# Mutating a nanobody against a HAD family hydrolase

The target is a HAD family hydrolase from unclassified Oleiphilus: MSEQIRAIIFDLDGTLVSSSLNFDRMRKDVGCPPDEDILAYIDALQGKDKEAANAIVYQHEMADARSVELLPGVESLFEQLSIGALKTAIVTRNSREATRRKLEQVGLQVDTILTRECAPAKPHPGALQQLCREWQLKPSEAVYVGDYLYDLLAAEHANMHSCLYAQDHLPDYAERAGFVCNDYASFFDLLASYIEKK

The starting nanobody, numbered sequentially along its chain, is: EVQLVESGGGLVQPGGSLRLSCAASGYSFNYLVFGWYRQAPGKGREFVAAIFGRGGLNYADSVKGRFTISRDNSKNTVYLQMNSLRAEDTAVYYCAAYALGESSSIYWGQGTQVTVSS

In silico complex, binder last:
Amino acid sequence: MSEQIRAIIFDLDGTLVSSSLNFDRMRKDVGCPPDEDILAYIDALQGKDKEAANAIVYQHEMADARSVELLPGVESLFEQLSIGALKTAIVTRNSREATRRKLEQVGLQVDTILTRECAPAKPHPGALQQLCREWQLKPSEAVYVGDYLYDLLAAEHANMHSCLYAQDHLPDYAERAGFVCNDYASFFDLLASYIEKK
Amino acid sequence: EVQLVESGGGLVQPGGSLRLSCAASGYSFNYLVFGWYRQAPGKGREFVAAIFGRGGLNYADSVKGRFTISRDNSKNTVYLQMNSLRAEDTAVYYCAAYALGESSSIYWGQGTQVTVSS
Repeated sequence: MSEQIRAIIFDLDGTLVSSSLNFDRMRKDVGCPPDEDILAYIDALQGKDKEAANAIVYQHEMADARSVELLPGVESLFEQLSIGALKTAIVTRNSREATRRKLEQVGLQVDTILTRECAPAKPHPGALQQLCREWQLKPSEAVYVGDYLYDLLAAEHANMHSCLYAQDHLPDYAERAGFVCNDYASFFDLLASYIEKK
Repeated sequence: EVQLVESGGGLVQPGGSLRLSCAASGYSFNYLVFGWYRQAPGKGREFVAAIFGRGGLNYADSVKGRFTISRDNSKNTVYLQMNSLRAEDTAVYYCAAYALGESSSIYWGQGTQVTVSS
């Protein structure tokens, strides 16, 4: 008998909520080169330059938080998770404050939240590994759901099942995911089919 | 509105078996997600088992290997087969359902009593 899925872990932006963050604009505003990871760039700054860069990111995040909406099917997904008593968490590169504001804006309550202050940022597997330790679960008993390459890499590094959430078009990295979901109403049927093949 | 009617509860000796049934109506059965919960005297309601869509399953650790949740789409019924029953399984058992395509409500049955006693 295949192992039972006991937990579903989610990214926030582009997975549970909409986001209007303009990463190209943010990079320009802080002086980060195009195609470079902005958080890593800021992490290497020091003193007043780092403070200013963080303040710029904060302003972008707060503006985004005021405009976020739940993605289609998320409310129904959480009701189904409640029926099944699955453990749930969010793992996000957002700050704690941005995350709180986004969840308040959309009215979503999640019991366990790991923000960028809590663990090394994705694609590092640390947050996922921490959740498995706290829940006393094997990585194979959890699924990480995200919309971006970093989510899939974090799950790979943690030996955890992954789901790519993709509403419109498949990115070139979609083959890295265990399965792809474009409609949360189908999530558990897709998951069951995926686990059945293992 | 979804209506859930449980049956099959009763008195059984330790080590015995029972099968609970939950008949569902008021919505297309194929679009319902089901769970079983139980509540022992003086305790909160606790999760027992769930069946998602085609066959995704979750069981509480205390019942895994002894209980089996299943569904029969031709009879619009969800079952909980309970084997190797123990005194600690004594509780009122509730069927719960969520209707895909509706906003926000979990529906509950009235409950059926299971008593495991010599």

All structures and outcomes here are computed, not measured, with each effect drawn from comparing predicted interfaces.

## 1. What happens when tyrosine 59 becomes serine?

Mutating the nanobody's tyrosine 59 to serine, in CDR2, is predicted to weaken binding. Tyr59 hydrogen-bonds through its backbone to the target's Gln4 and Arg6, while the variant cannot be placed reliably. Serine has the same backbone, so the ring may help indirectly by supporting this stretch. The starting design remains the running best.

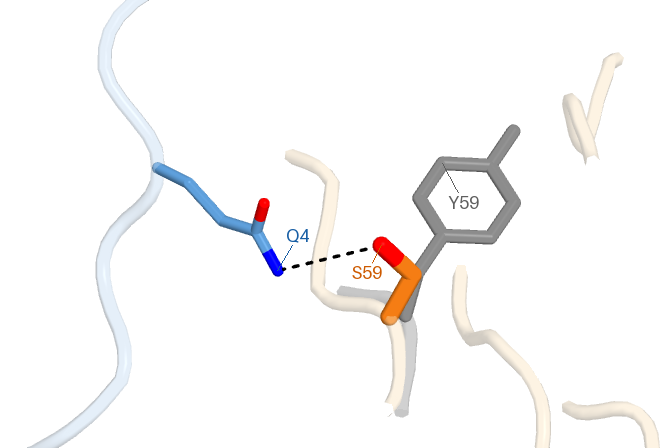
Tyrosine 59 to serine near Gln4, with the old side chain gray, the new one orange and target residues blue. Throughout, dashed lines are the polar contacts of just the one model drawn; the text counts only contacts that most of the models share.

## 2. How does aspartate fare in place of glycine 35?

With glycine 35 to aspartate in CDR1, computed binding goes down. Gly35 only grazes the target's Ile83, and the variant finds no dependable pose. A carboxylate probably suits this hydrophobic neighbor poorly. The mutation is dropped.

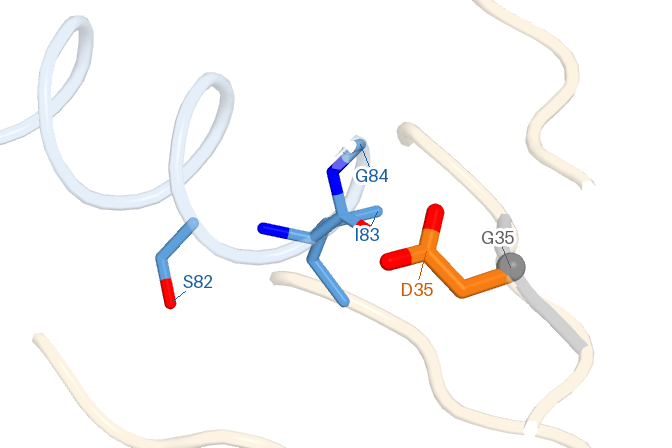
Glycine 35 to aspartate, overlaid on the earlier pose beside the target's Ser82, Ile83 and Gly84.

## 3. What do glutamate 52 and leucine 98 do together?

Phenylalanine 52 to glutamate (CDR2) with tyrosine 98 to leucine (CDR3) makes the modelled interaction much weaker. Phe52 rests against the target's Gln80, Gly84, Leu86 and Phe188. Tyr98 lies along the target helix bearing Ser76, Glu79, Gln80 and Ile83, hydrogen-bonding to Ser76. With both rings gone, the model settles on no arrangement. Either mutation could be responsible, and neither is kept.

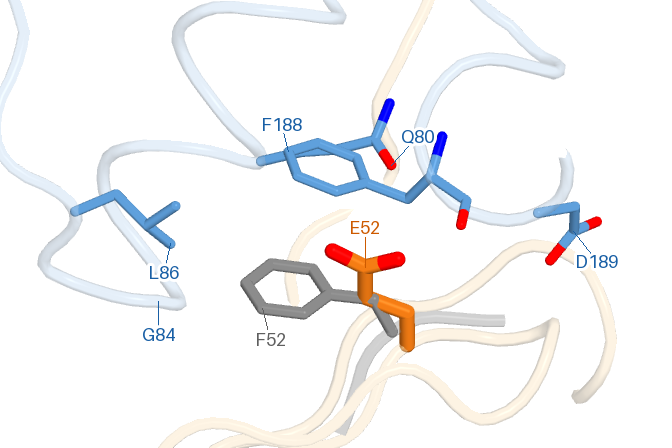
Phenylalanine 52 to glutamate, overlaid on the earlier pose with the target's Gln80, Gly84, Leu86, Phe188 and Asp189.

## 4. What about threonine 28 with histidine 98?

Serine 28 to threonine (CDR1) with tyrosine 98 to histidine is computed to be strongly favorable. His98 keeps the tyrosine's contacts and adds a hydrogen bond to the target's Glu79, while the nanobody's Tyr37 gains packing against Ile83. Residue 28 has no lasting target contact in either form. This step alone cannot divide the credit, and the double mutant becomes the running best.

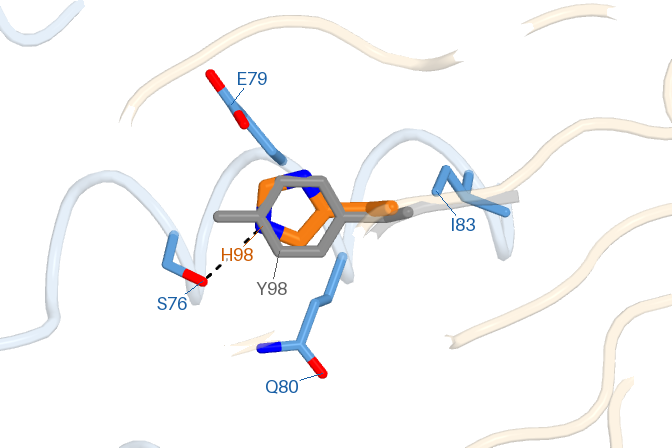
Tyrosine 98 to histidine beside the target's Ser76, Glu79, Gln80 and Ile83.

## 5. Can arginine stand in for phenylalanine 52?

Phenylalanine 52 to arginine leaves the nanobody far less likely to bind, by the model. The ring covers the target's Gly84, Leu86 and Phe188, whereas the variant has no trustworthy placement. This greasy patch presumably cannot compensate for burying a charge. Phe52 stays.

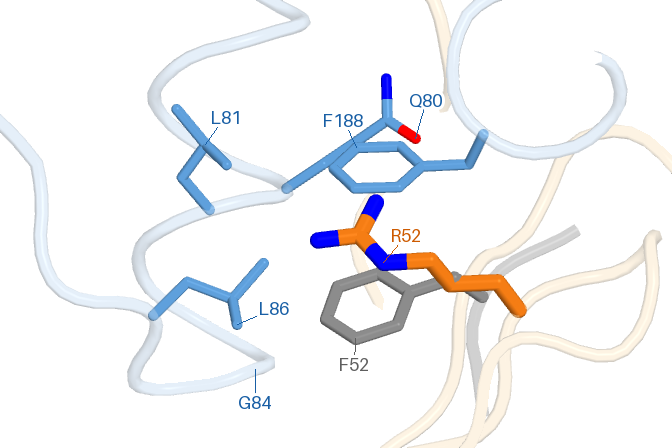
Phenylalanine 52 to arginine, overlaid on the earlier pose with the target's Gln80, Leu81, Gly84, Leu86 and Phe188.

## 6. How do leucine 59 and isoleucine 105 perform?

Computed binding goes down with tyrosine 59 to leucine plus serine 105 to isoleucine (CDR3). Leu59 keeps the backbone hydrogen bond to the target's Gln4 and adds one to Arg6. However, Ser105's faint contact with the target's Glu79 disappears, as does the packing of the nanobody's Tyr37 against Ile83. Which mutation is responsible is unclear, and both are discarded.

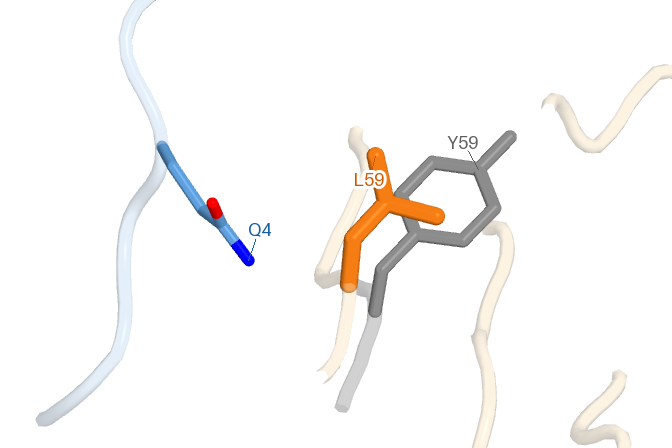
Tyrosine 59 to leucine near the target's Gln4.

## 7. What does isoleucine do at position 59?

Tyrosine 59 to isoleucine leaves predicted binding about the same. Its backbone bonds to the target's Arg6 as well as Gln4, while the nanobody's His98 loses its hydrogen bond to Glu79. Given the serine result, bulk may matter more here than a ring. The running best is unchanged.

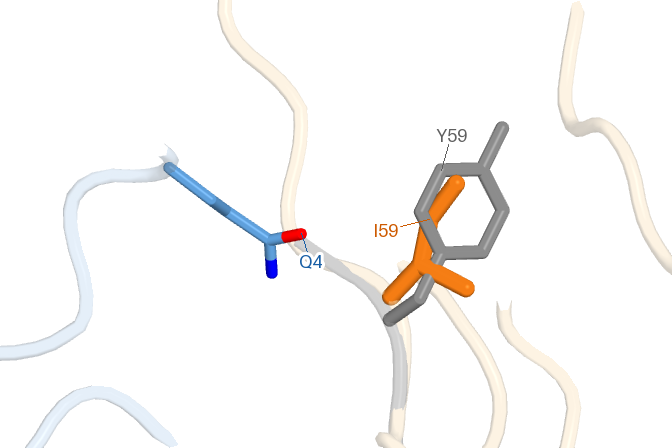
Tyrosine 59 to isoleucine near the target's Gln4.

## 8. What follows when alanine 50 becomes serine?

Alanine 50 to serine, in CDR2, is predicted to weaken binding sharply. Ser50 still sits against the target's Gly84 and adds a hydrogen bond to its backbone, but the nanobody's Arg54 loses its backbone bond to Asp189. The hydroxyl may be costly to bury, or may nudge the loop. Ala50 is retained.

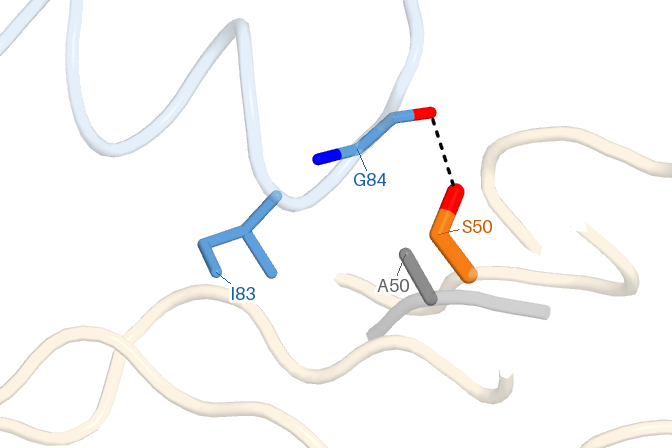
Alanine 50 to serine beside the target's Ile83 and Gly84.

## 9. What if histidine 98 returns to tyrosine?

The modelled interaction gets stronger with histidine 98 to tyrosine. Tyr98 keeps the hydrogen bond to the target's Ser76 and the packing along Ser76, Glu79 and Gln80, but gives up the Glu79 bond and the Ile83 contact. The nanobody's Tyr37 also loses its packing against Ile83, while its Asn58 gains contact with Leu86. These contacts do not readily explain the gain.

This new running best differs from the start only by Thr28. The improvement in step 4 therefore points to that residue, perhaps through an effect on CDR1's shape.

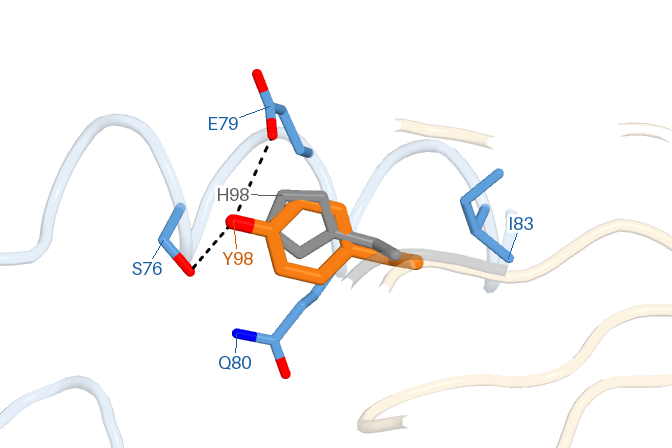
Histidine 98 to tyrosine beside the target's Ser76, Glu79, Gln80 and Ile83.

## 10. How does threonine compare with isoleucine 106?

Isoleucine 106 to threonine, in CDR3, is computed to be roughly neutral. Ile106 leans on the target's Glu79 and Ile83. Thr106 keeps the Ile83 contact and hydrogen-bonds to Glu79 instead, apparently an even trade between similarly branched side chains. Ile106 stays.

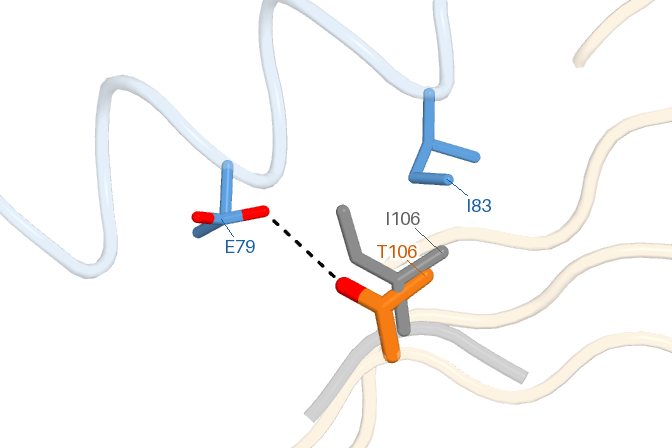
Isoleucine 106 to threonine beside the target's Glu79 and Ile83.

## 11. What does asparagine do at position 52?

With phenylalanine 52 to asparagine, computed binding goes down steeply. The ring's contacts with the target's Gly84, Leu86 and Phe188 give way to an uncertain pose. Asparagine is neutral, so the common problem at this position is probably losing a large hydrophobic surface. The mutation is set aside.

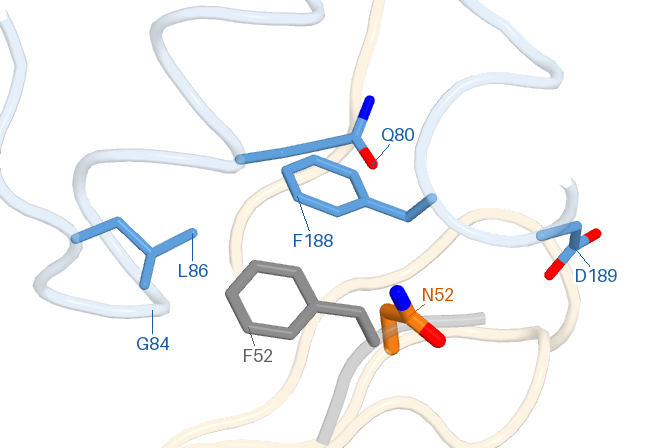
Phenylalanine 52 to asparagine, overlaid on the earlier pose with the target's Gln80, Gly84, Leu86, Phe188 and Asp189.

## 12. And tyrosine at position 106?

Isoleucine 106 to tyrosine is computed to be strongly unfavorable. Tyr106 keeps the contact with the target's Ile83 and hydrogen-bonds to Ser82 and to Glu79, including its backbone. The nanobody's Leu100 gains packing against Gln80, but its Leu32 loses that contact and its Arg54 no longer lies against Asp189. The larger ring may shift the whole nanobody. The running best stands.

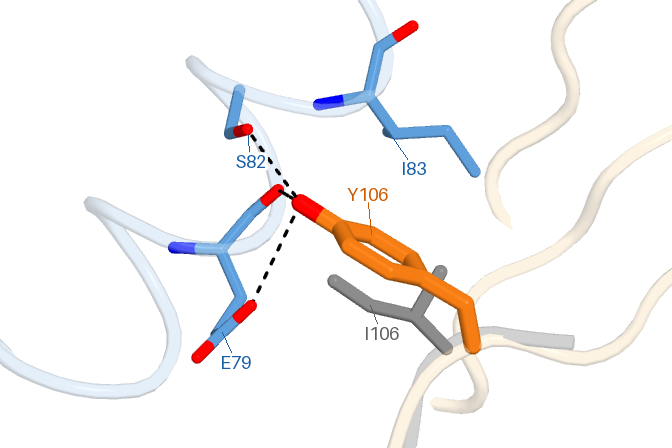
Isoleucine 106 to tyrosine beside the target's Glu79, Ser82 and Ile83.

## 13. What happens when glycine 53 becomes arginine?

Glycine 53 to arginine, in CDR2, makes the nanobody more likely to bind, by the model. Gly53 merely brushes the target's Asp189, whereas Arg53 forms a salt bridge with it. The nanobody's Phe52 gains contact with Gln80, though its Arg54 loses a backbone bond to Asp189. The charge pairing plausibly outweighs that loss, and this becomes the running best.

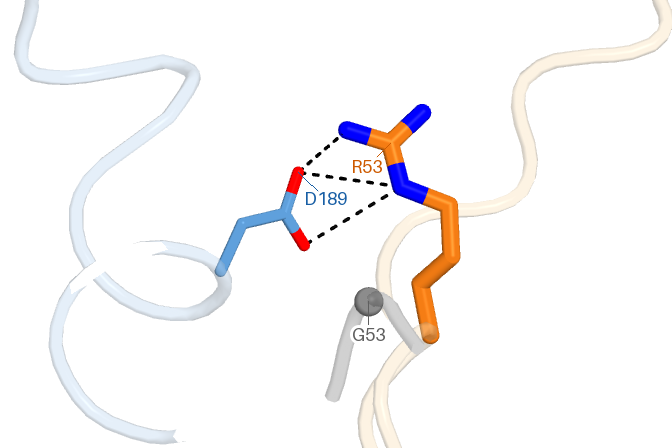
Glycine 53 to arginine beside the target's Asp189.

## 14. How does alanine compare with leucine 32?

Predicted binding holds about level with leucine 32 to alanine, in CDR1. Both side chains touch the target's Gln80, suggesting that leucine's extra length adds little. The nanobody's Leu57 gains a backbone hydrogen bond to Gln4, while its Phe52 loses contact with Gln80. Leu32 is kept.

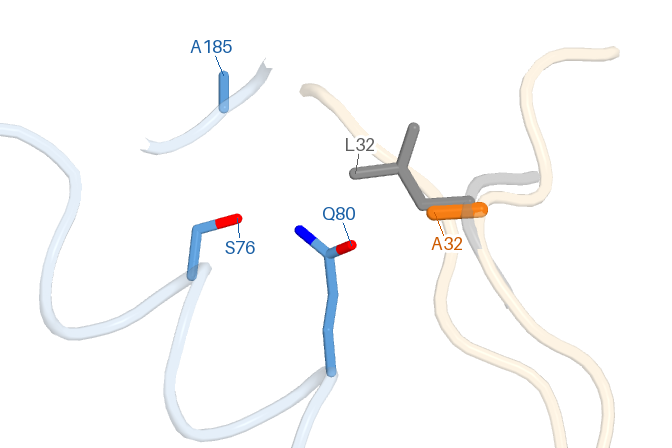
Leucine 32 to alanine near the target's Ser76, Gln80 and Ala185.

## 15. What does glycine do at position 50?

Alanine 50 to glycine makes the modelled interaction far weaker. Alanine's methyl group meets the target's Gly84, and without it no convincing pose emerges. Since serine also fares poorly, this spot seems to need a small nonpolar filler. Ala50 remains.

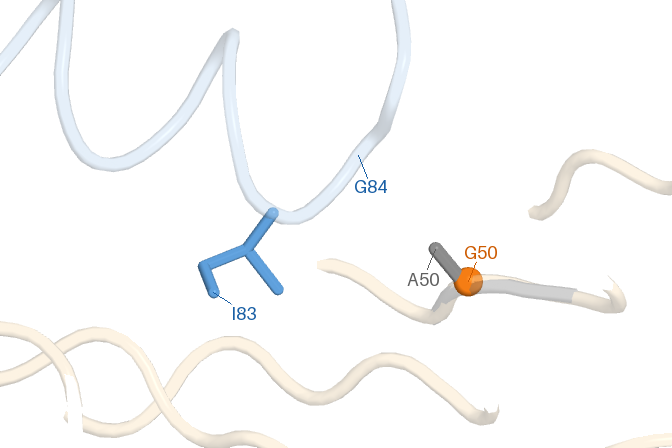
Alanine 50 to glycine, overlaid on the earlier pose beside the target's Ile83 and Gly84.

## What does this target want from a binder?

The overall best, from step 13, carries serine 28 to threonine and glycine 53 to arginine. It is confidently placed and predicted to bind much more strongly than the start: EVQLVESGGGLVQPGGSLRLSCAASGYTFNYLVFGWYRQAPGKGREFVAAIFRRGGLNYADSVKGRFTISRDNSKNTVYLQMNSLRAEDTAVYYCAAYALGESSSIYWGQGTQVTVSS

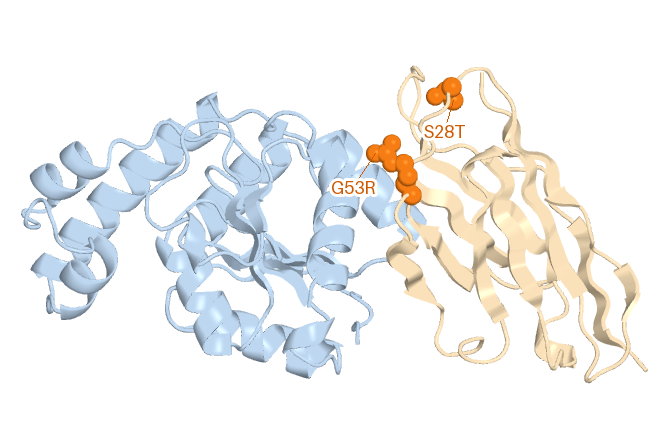
The final complex, with the target pale blue, the nanobody pale orange and side chains that differ from the start as orange spheres.

The predictions favor covering the target's Ser76 to Leu86 stretch and nearby Phe188. On the nanobody, that means a large hydrophobic ring at 52, alanine at 50 against Gly84, and tyrosine at 98 along the helix. Position 106 takes a compact branched side chain, 59 a bulky one such as tyrosine or isoleucine, and 32 either leucine or alanine. Threonine is favored at 28 despite making no steady contact.

Around this core, the predictions favor complementary charges: the nanobody's Arg53 and Arg54 pair with the target's Asp189, and its Asp61 with Arg6. Its Tyr37 and Asn58, never mutated here, hydrogen-bond to the target's backbone between Ser82 and Ala85.

The predictions disfavor polar or charged residues at 52, serine or glycine at 50, aspartate at 35, serine at 59 and tyrosine at 106. They also caution against adding hydrogen bonds that come at the expense of the existing fit.